Client: The target is an ATP-binding protein from the Chlorobium/Pelodictyon group: MGECVITVRGSVDAYEALREEVRLFAAEEGYGRDFCGQLQLSLKELFVNAVRHGNRGMEHLRITFRFQASLEANGPVLRVSVTDCGSGFALADLADPTSPQFLLRSSGRGMYIISSIAEIVGVERHGPGCTLRLRYAPY

The starting antibody Fv, numbered sequentially along each chain, is: VH: QVQLQETGGGLVQPGASMKLSCKASGFNLNRGIVYWVRQRPGQGLEWVAWILVGDGLTDYNDKVKGRATITRDTSSNTAYLQMSSLTSEDTAVYYCARANLGLEYWGQGTTVTVSS VL: DIVLTQTPLTLPVSPGQRATISCRASQSLRDLVYDNLQWYQQKPGQPPKLLVYWATNLHSGVPARFSGSGSGTDFTLTIHPVEPEDFATYFCQQHLGFIITFGGGTKLEIK

Structure prediction before any mutation:
């Protein structure tokens, strides 16, 4: 079970590279087609959220994605963390990351889609930046 | 194989209710997004309702709001659309579709005919 | 709601020729990285079949003679060369938010 750490800028070219790296990682882990589609949809929403709300649209700022695959008693697990450099989650720093209020504050459809695909485990602040932690049940 | 199959269509009287089923196979219907989309005879496609299957959040087209309910039963791997107060304007083929990168998987459709 | 306007409504072509179908959105479908515009093929008595997602990405199993292009509000589906099995109705669809809308369709007919 593998690990993948990818740091990108908030640009379209960087997203295309990220998308391909995640596709290769998912293939190595043997994830099914429907799950891979769900993962890629959530990846797009995570990237857009990190750029627009985390880094406040500043494309030069970096976003770090960490993917950690494991096999647990109830089957495969994929843990994902997304770390931005901005203060985009400041409004949620005291809120339950699984609450409807956090999902509504995060913006549009993005966090609702993410939460429908993965379990939001937590949000941490790191000075100006934030880390969002997610857990997927791959199939 | 990922597959969706609708059942529950048929001929119904105006003012009656219907309950359509969308059974999934080849994946667990416990996460992601499902849409109900309909197509009236000789016309285009129109969304009816959506559900975020994991947390149960839903919304409805204004044309059916107040008389439509979308639900799911993860133990039977099935989503449902229930509608009441049916009129001739509800006569259509009803599809369920799974949204991934686009509406990737569609059922074969079930036809509802509302006639007097 | 976002309105999608397809042109033409009917497109007569001969097999072997190029078919070009337009879709215009009432507002931009861009979400930073992708345009949220899909193309579907539908034959009578069948469900729609996804051809292109995010404006330009060919769905798995779709022949390379299909391609999508455009951005923002103006999008194009191109079929070249047209094969006999391609005569069908084509719909564009947007998925920028949770409310999805479809274009009115373009019927590709034998000339």
């Amino acid at each position: 079970m593998g690990e993948c750490v990818i740091t990108v800028r908030g640009s379209v070219d960087a997203y295309e590279a990220l998308r391909e790296e995640v596709r290769l990682f998912a293939a190595e882990e043997g994830y099914g087609r429907d799950f891979c589609g769900q993962l890629q949809l959530s990846l797009k929403e995570l990237f857009v959220n990190a750029v627009r709300h985390g880094n406040r649209g500043m494309e030069h700022l970096r976003i770090t994605f960490r993917f950690q695959a494991s096999l647990e008693a109830n089957g495969p697990v994929l843990r994902v963390s997304v770390t931005d450099c901005g203060s985009g989650f400041a409004l949620a720093d005291l809120a339950d990351p699984t609450s409807p209020q956090f999902l509504l504050r995060s913006s549009g459809r993005g966090m609702y889609i993410i939460s429908s695909i993965a379990e939001i485990v937590g949000v941490e602040r790191h000075g100006p930046g934030c880390t969002l932690r997610l857990r997927y049940a791959p199939y | 194989q990922v597959q969706l199959q609708e059942t529950g269509g048929g001929l119904v009287q105006p003012g009656a209710s219907m309950k359509l089923s969308c059974k999934a196979s080849g994946f667990n219907l416990n996460r992601g997004i499902v849409y109900w989309v309909r197509q009236r005879p000789g016309q285009g496609l129109e969304w009816v309702a959506w559900i975020l299957v994991g947390d149960g959040l839903t919304d409805y087209n204004d044309k059916v709001k107040g008389r439509a309910t979308i639900t799911r039963d993860t133990s039977s791997n099935t989503a449902y659309l229930q509608m009441s107060s049916l009129t001739s304007e509800d006569t259509a083929v009803y599809y369920c579709a799974r949204a991934n990168l686009g509406l990737e998987y569609w059922g074969q459709g079930t036809t509802v005919t509302v006639s007097s | 709601d976002i309105v999608l306007t397809q042109t033409p409504l009917t497109l007569p072509v001969s097999p072997g020729q190029r078919a070009t179908i337009s879709c215009r959105a009432s507002q931009s479908l861009r979400d930073l990285v992708y345009d949220n515009l899909q193309w579907y093929q539908q034959k009578p008595g069948q469900p729609p079949k996804l051809l292109v997602y995010w404006a330009t990405n060919l769905h798995s199993g779709v022949p390379a003679r299909f391609s999508g292009s455009g951005s923002g509000t103006d999008f194009t589906l191109t079929i070249h060369p047209v094969e006999p099995e391609d005569f069908a109705t084509y719909f564009c669809q947007q998925h920028l938010g949770f409310i999805i809308t479809f274009g009115g369709g373009t019927k590709l007919e034998i000339k």

Consultant: All structures and effects on binding here are computed estimates, untested by experiment.

Client: What does heavy-chain G32→R + Y105→S do?

Consultant: G32 shares a backbone hydrogen bond with target S116, and Y105 hydrogen-bonds to target R33. The pair is predicted to diminish binding sharply. No reliable complex emerges; arginine may not fit where glycine lets the backbones meet. The start remains our reference, the best design so far.

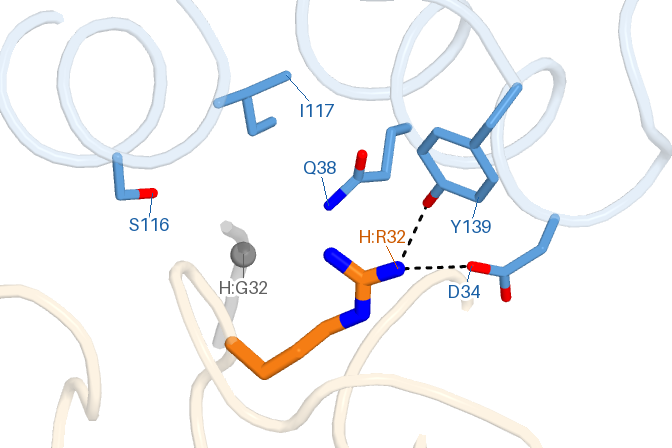
Heavy-chain G32→R, with the old residue gray, the new orange, and target residues including Q38 and S116 blue. The close-ups each come from a single predicted structure, whose polar contacts are dashed; the text counts only contacts that most of the models share.

Client: And heavy-chain Y105→F with light-chain L32→M + V33→K?

Consultant: Y105 bonds to target R33, L32 rests against target F47, V48 and V51, and V33 meets target Y15, K44 and F47. This is a much poorer predicted binder. Its placement is uncertain, though lysine plausibly suits neither those aromatic rings nor the positive K44.

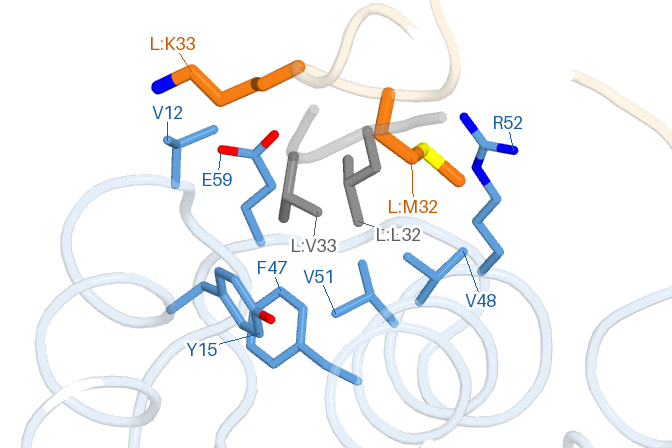
Light-chain L32→M + V33→K, overlaid on the reference pose near target Y15, F47 and V48.

Client: How about heavy-chain R98→Y + light-chain G97→S?

Consultant: R98 forms a salt bridge with target D34, while G97 grazes target R109. Predicted binding is greatly reduced. There is no dependable structure, but tyrosine cannot supply the charge that pairs with D34, a likely cost.

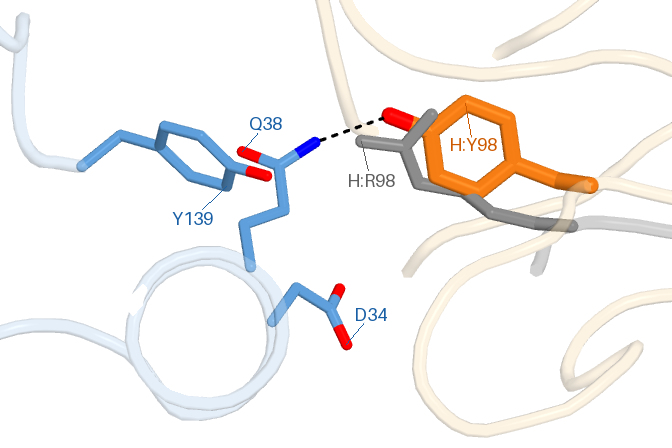
Heavy-chain R98→Y beside target D34, Q38 and Y139.

Client: What about light-chain D31→Y + W54→S?

Consultant: D31 pairs with target K44, near the like-charged E45, and W54 lies against target R19 and K44. The substitutions are expected to reduce affinity substantially. The geometry is unresolved; removing both a countercharge and a broad ring may leave K44 poorly accommodated.

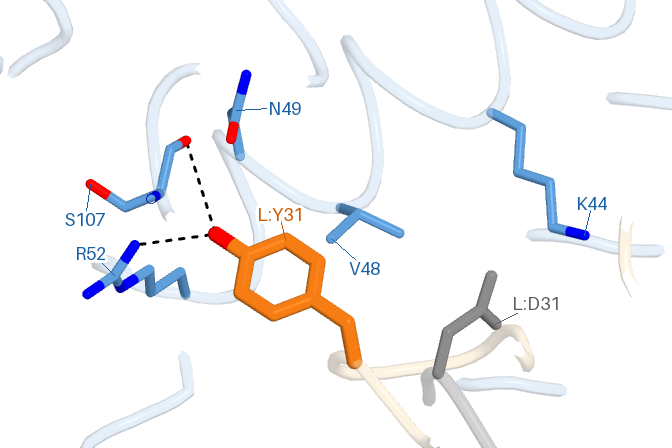
Light-chain D31→Y near target K44, V48 and R52.

Client: And heavy-chain R31→Y + G32→S with light-chain D31→Y?

Consultant: R31 touches target I117, G32 bonds to target S116, and D31 pairs with target K44. Predicted binding is much reduced, with no trustworthy arrangement. Losing the glycine or the aspartate could be responsible, but their effects cannot be separated.

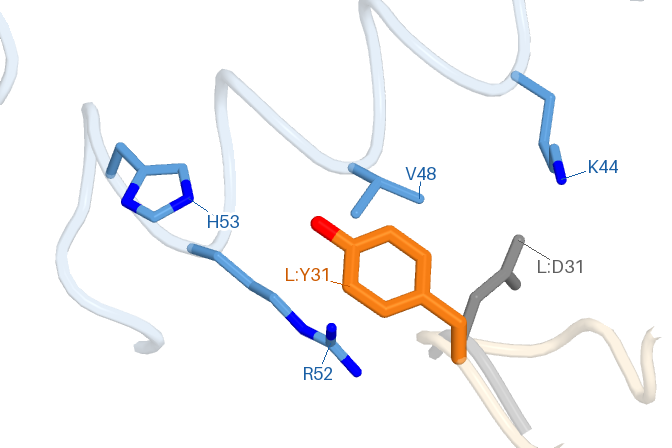
Light-chain D31→Y, superimposed on the reference pose beside target K44, R52 and H53.

Client: What happens with heavy-chain G32→D + light-chain L32→D?

Consultant: G32 bonds to target S116, and L32 covers the target's F47, V48 and V51 patch. The design is a far poorer predicted binder. Light-chain D32 gains a salt bridge to target R52 but leaves F47 and V51. Heavy-chain D32 loses the S116 bond, and heavy-chain A99 and N100 lose bonds to target Q38 and D34. The new charge pair apparently cannot compensate.

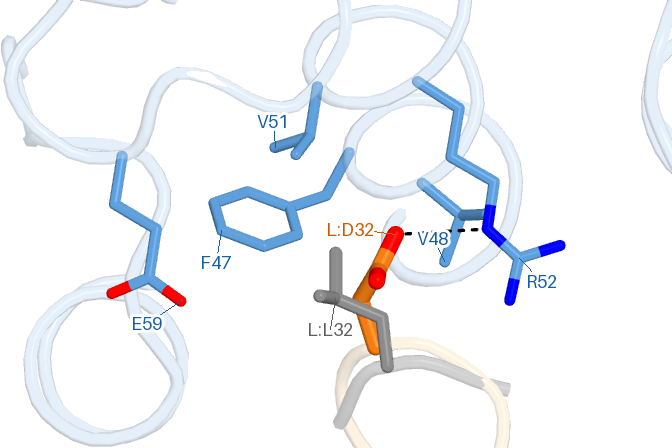
Light-chain L32→D among target F47, V48, V51 and R52.

Client: How does light-chain V33→N + G97→N fare?

Consultant: V33 nestles against target Y15, K44 and F47; G97 skims target R109. These are predicted to diminish binding greatly. Without a credible complex, I can only suggest that polar asparagine is a poor match for the aromatic surface around V33.

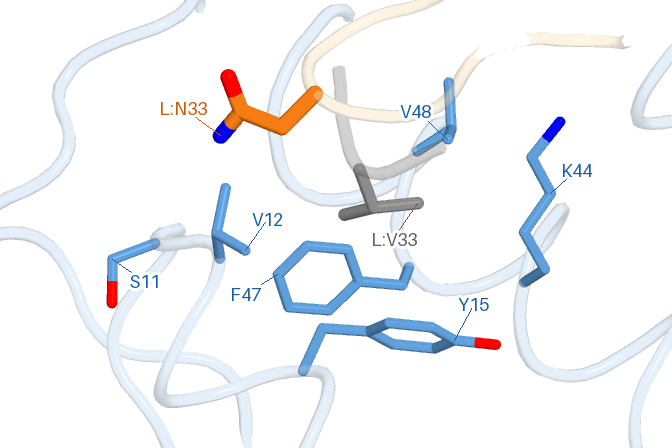
Light-chain V33→N beside target Y15, K44 and F47.

Client: And heavy-chain N30→T with light-chain V33→G + G97→T?

Consultant: N30 has no lasting contact, V33 sits by target Y15, K44 and F47, and G97 just reaches target R109. Predicted binding is again heavily reduced. The binding mode is unclear, but glycine would probably leave a gap where valine packs.

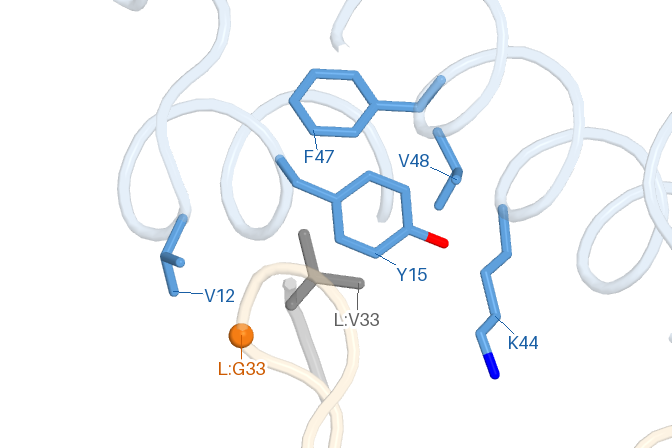
Light-chain V33→G near target V12, Y15 and F47.

Client: What of heavy-chain I33→H + light-chain N36→D?

Consultant: I33 brushes target I113 and S116, and N36 hydrogen-bonds to target K44. Predicted binding is essentially unchanged, so the reference stays. H33 contacts I113 and D36 forms a salt bridge with target R109, while light-chain F98 loses I113. Gains and losses seem to cancel.

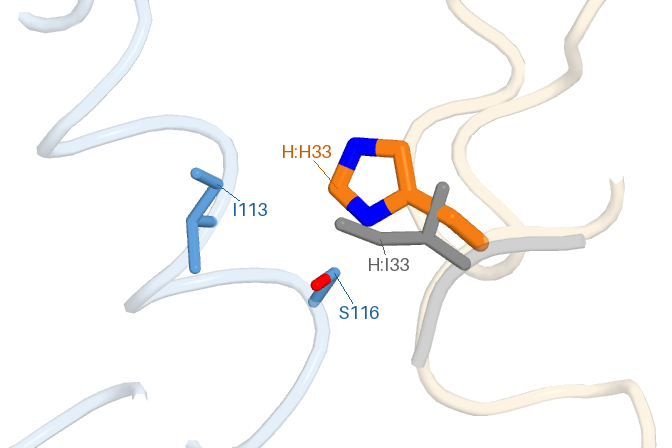
Heavy-chain I33→H with target I113 and S116.

Client: How about heavy-chain L52→I with light-chain V33→W + Y34→Q?

Consultant: L52 contacts target Y112 and S116, and V33 target Y15, K44 and F47. Y34 also touches Y15 and K44, and hydrogen-bonds to target E16 and R19. This is a poorer predicted binder. I52 keeps only Y112, W33 meets target V12 and F47, and Q34 retains only K44. Losing tyrosine's combination of packing and hydrogen bonding may explain the decline.

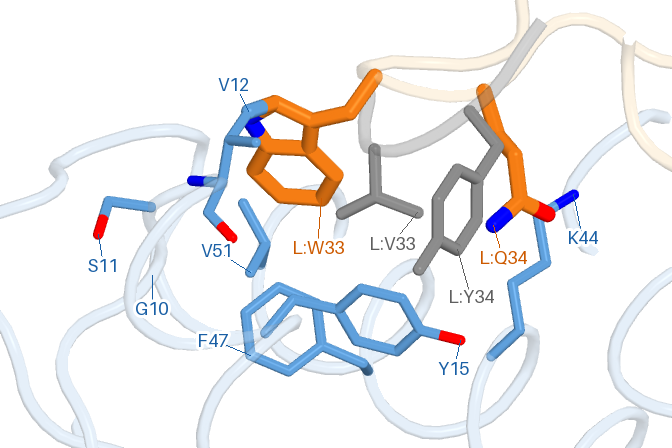
Light-chain V33→W + Y34→Q near target V12, Y15, K44 and F47.

Client: And heavy-chain R98→Q + A99→M with light-chain H95→Y?

Consultant: R98 pairs with target D34, A99's backbone bonds to target Q38, and H95 makes no persistent contact. The combination is expected to reduce affinity severely. The new contacts are unknown, though losing the positive charge is again a plausible cause.

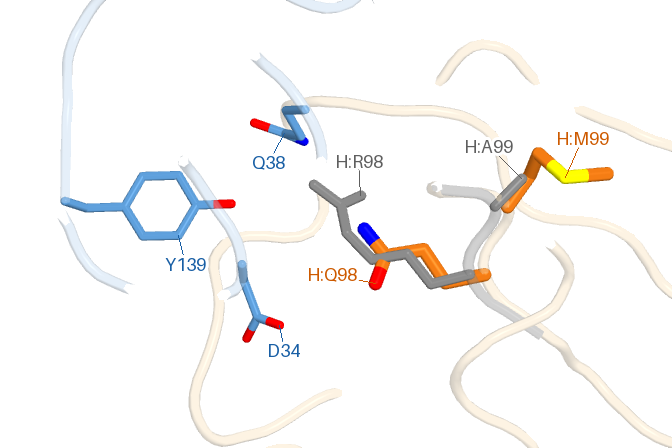
Heavy-chain R98→Q + A99→M beside target D34, Q38 and Y139.

Client: What does heavy-chain L57→I + light-chain I99→N do?

Consultant: L57 leans on target Y112, while I99 has no consistent target partner. The pair is predicted to boost binding, and this design becomes the reference. I57 keeps Y112 and reaches target P97, light-chain Y34 adds packing against target E16, and N99 still lacks a partner. Isoleucine's branching may fit this surface better, although an indirect contribution from N99 is possible.

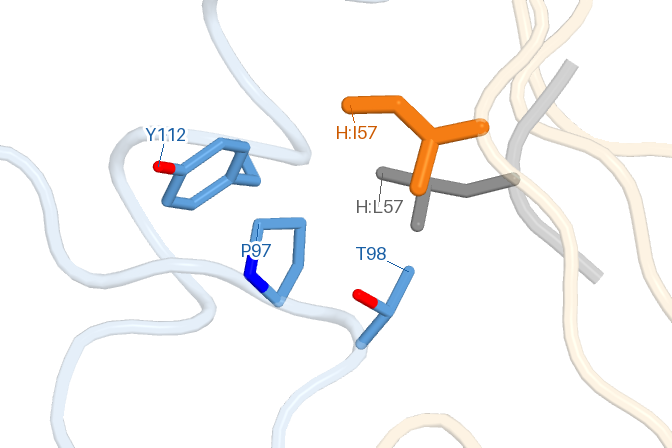
Heavy-chain L57→I with target P97, T98 and Y112.

Client: From there, what about heavy-chain G32→S + L101→F?

Consultant: G32 bonds to target S116; L101 fits against target G37, Q40 and L41. Predicted binding is strongly reduced. F101 keeps leucine's partners, but S32 loses the backbone bond, and heavy-chain N100 loses its bond to target D34. That suggests even a small side chain at 32 is disruptive, without clearing F101.

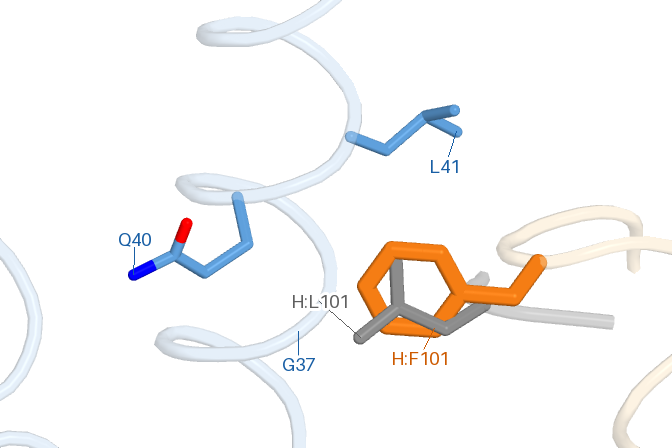
Heavy-chain L101→F beside target G37, Q40 and L41.

Client: And heavy-chain N100→R + light-chain D31→Y?

Consultant: N100 hydrogen-bonds to target D34 and lies against target G37 and Q38; D31 pairs with target K44. The result is a much poorer predicted binder, with no settled orientation. Arginine may crowd the target helix, while tyrosine again removes K44's countercharge.

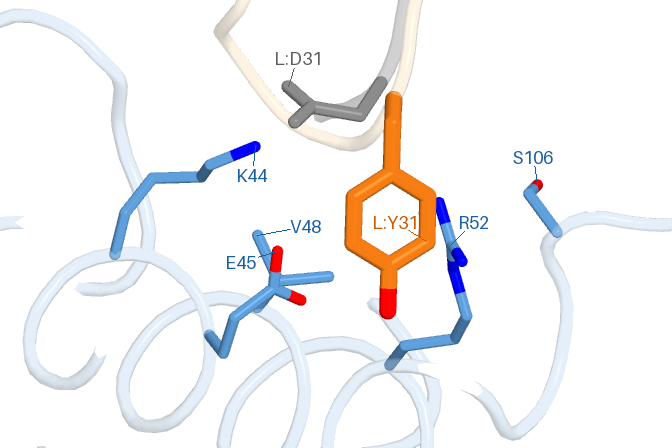
Light-chain D31→Y, overlaid on the reference pose near target K44, E45 and R52.

Client: How does heavy-chain L52→P + R98→F fare?

Consultant: In the reference, L52 touches target S116 and R98 pairs with target D34. These substitutions are predicted to diminish binding markedly. P52 still touches S116, but F98 merely rests against D34, heavy-chain E104 now lies near that like charge, and heavy-chain G32 loses its backbone bond. An uncompensated D34 is probably part of the penalty.

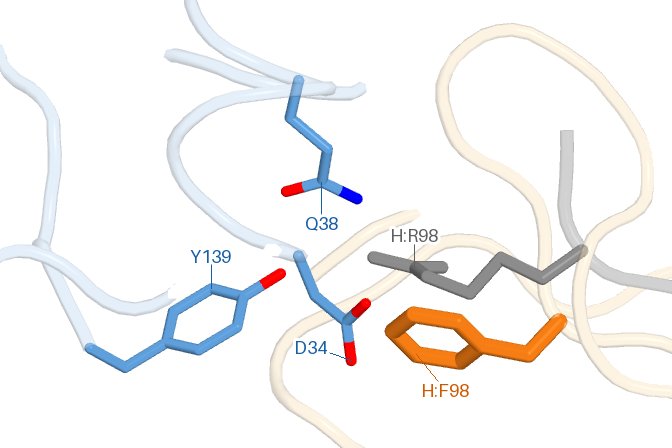
Heavy-chain R98→F near target D34, Q38 and Y139.

Client: What about heavy-chain R98→K + Y105→P with light-chain L32→F?

Consultant: R98 pairs with target D34, Y105 now lies against that same residue, and L32 touches target V48 and V51. Together they are expected to enhance affinity, giving a new reference. K98 keeps the salt bridge, contacts target Q38 and hydrogen-bonds to target Y139. F32 covers target F47 as well as both valines, while P105 scarcely reaches D34. Preserved charge and broader hydrophobic packing probably help, though no substitution can be credited alone.

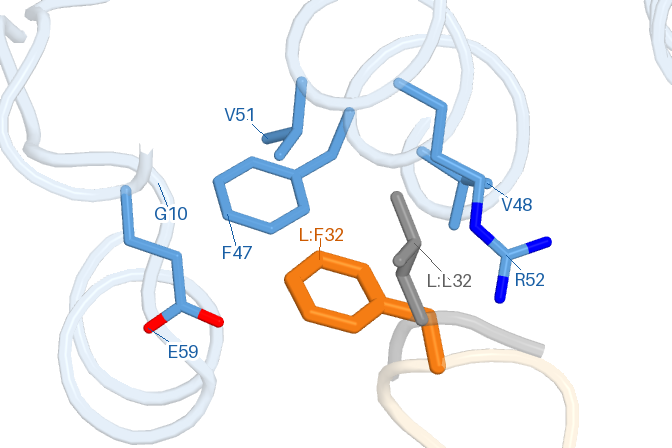
Light-chain L32→F among target F47, V48, V51 and R52.

Client: Which design is best overall?

Consultant: That one, carrying heavy-chain L57→I + R98→K + Y105→P and light-chain L32→F + I99→N. It is a far better predicted binder than the start, with a confidently modeled interface: VH: QVQLQETGGGLVQPGASMKLSCKASGFNLNRGIVYWVRQRPGQGLEWVAWILVGDGITDYNDKVKGRATITRDTSSNTAYLQMSSLTSEDTAVYYCAKANLGLEPWGQGTTVTVSS VL: DIVLTQTPLTLPVSPGQRATISCRASQSLRDFVYDNLQWYQQKPGQPPKLLVYWATNLHSGVPARFSGSGSGTDFTLTIHPVEPEDFATYFCQQHLGFNITFGGGTKLEIK

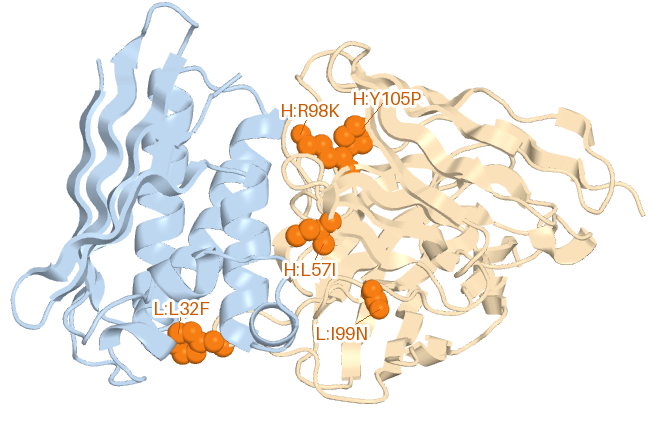
The whole final complex, with the target pale blue, the binder pale orange, and side chains differing from the start as orange spheres.

Client: So what does this target want from a binder?

Consultant: The predictions favor matched charges alongside hydrophobic packing. On the heavy chain, that means a positive residue at 98 for target D34, E104 opposite target R33, and glycine at 32 for the backbone bond to target S116. They also favor keeping the compact, polar N100 by target D34 and Q38, and aliphatic residues at 52 and 57 against target Y112 and at 101 against target L41.

On the light chain, they favor acidic D31 for target K44 and R52, a large hydrophobic residue at 32 over target F47, V48 and V51, valine at 33 beside target Y15, and Y34 bonding to target E16 and R19. Aromatic W54 and F98 cover target K44 and Y112, respectively.

They argue against neutralizing heavy-chain 98 or light-chain 31, replacing heavy-chain G32 or light-chain G97, and making light-chain 32 or 33 polar. Because every design combines substitutions, each positional preference remains an inference.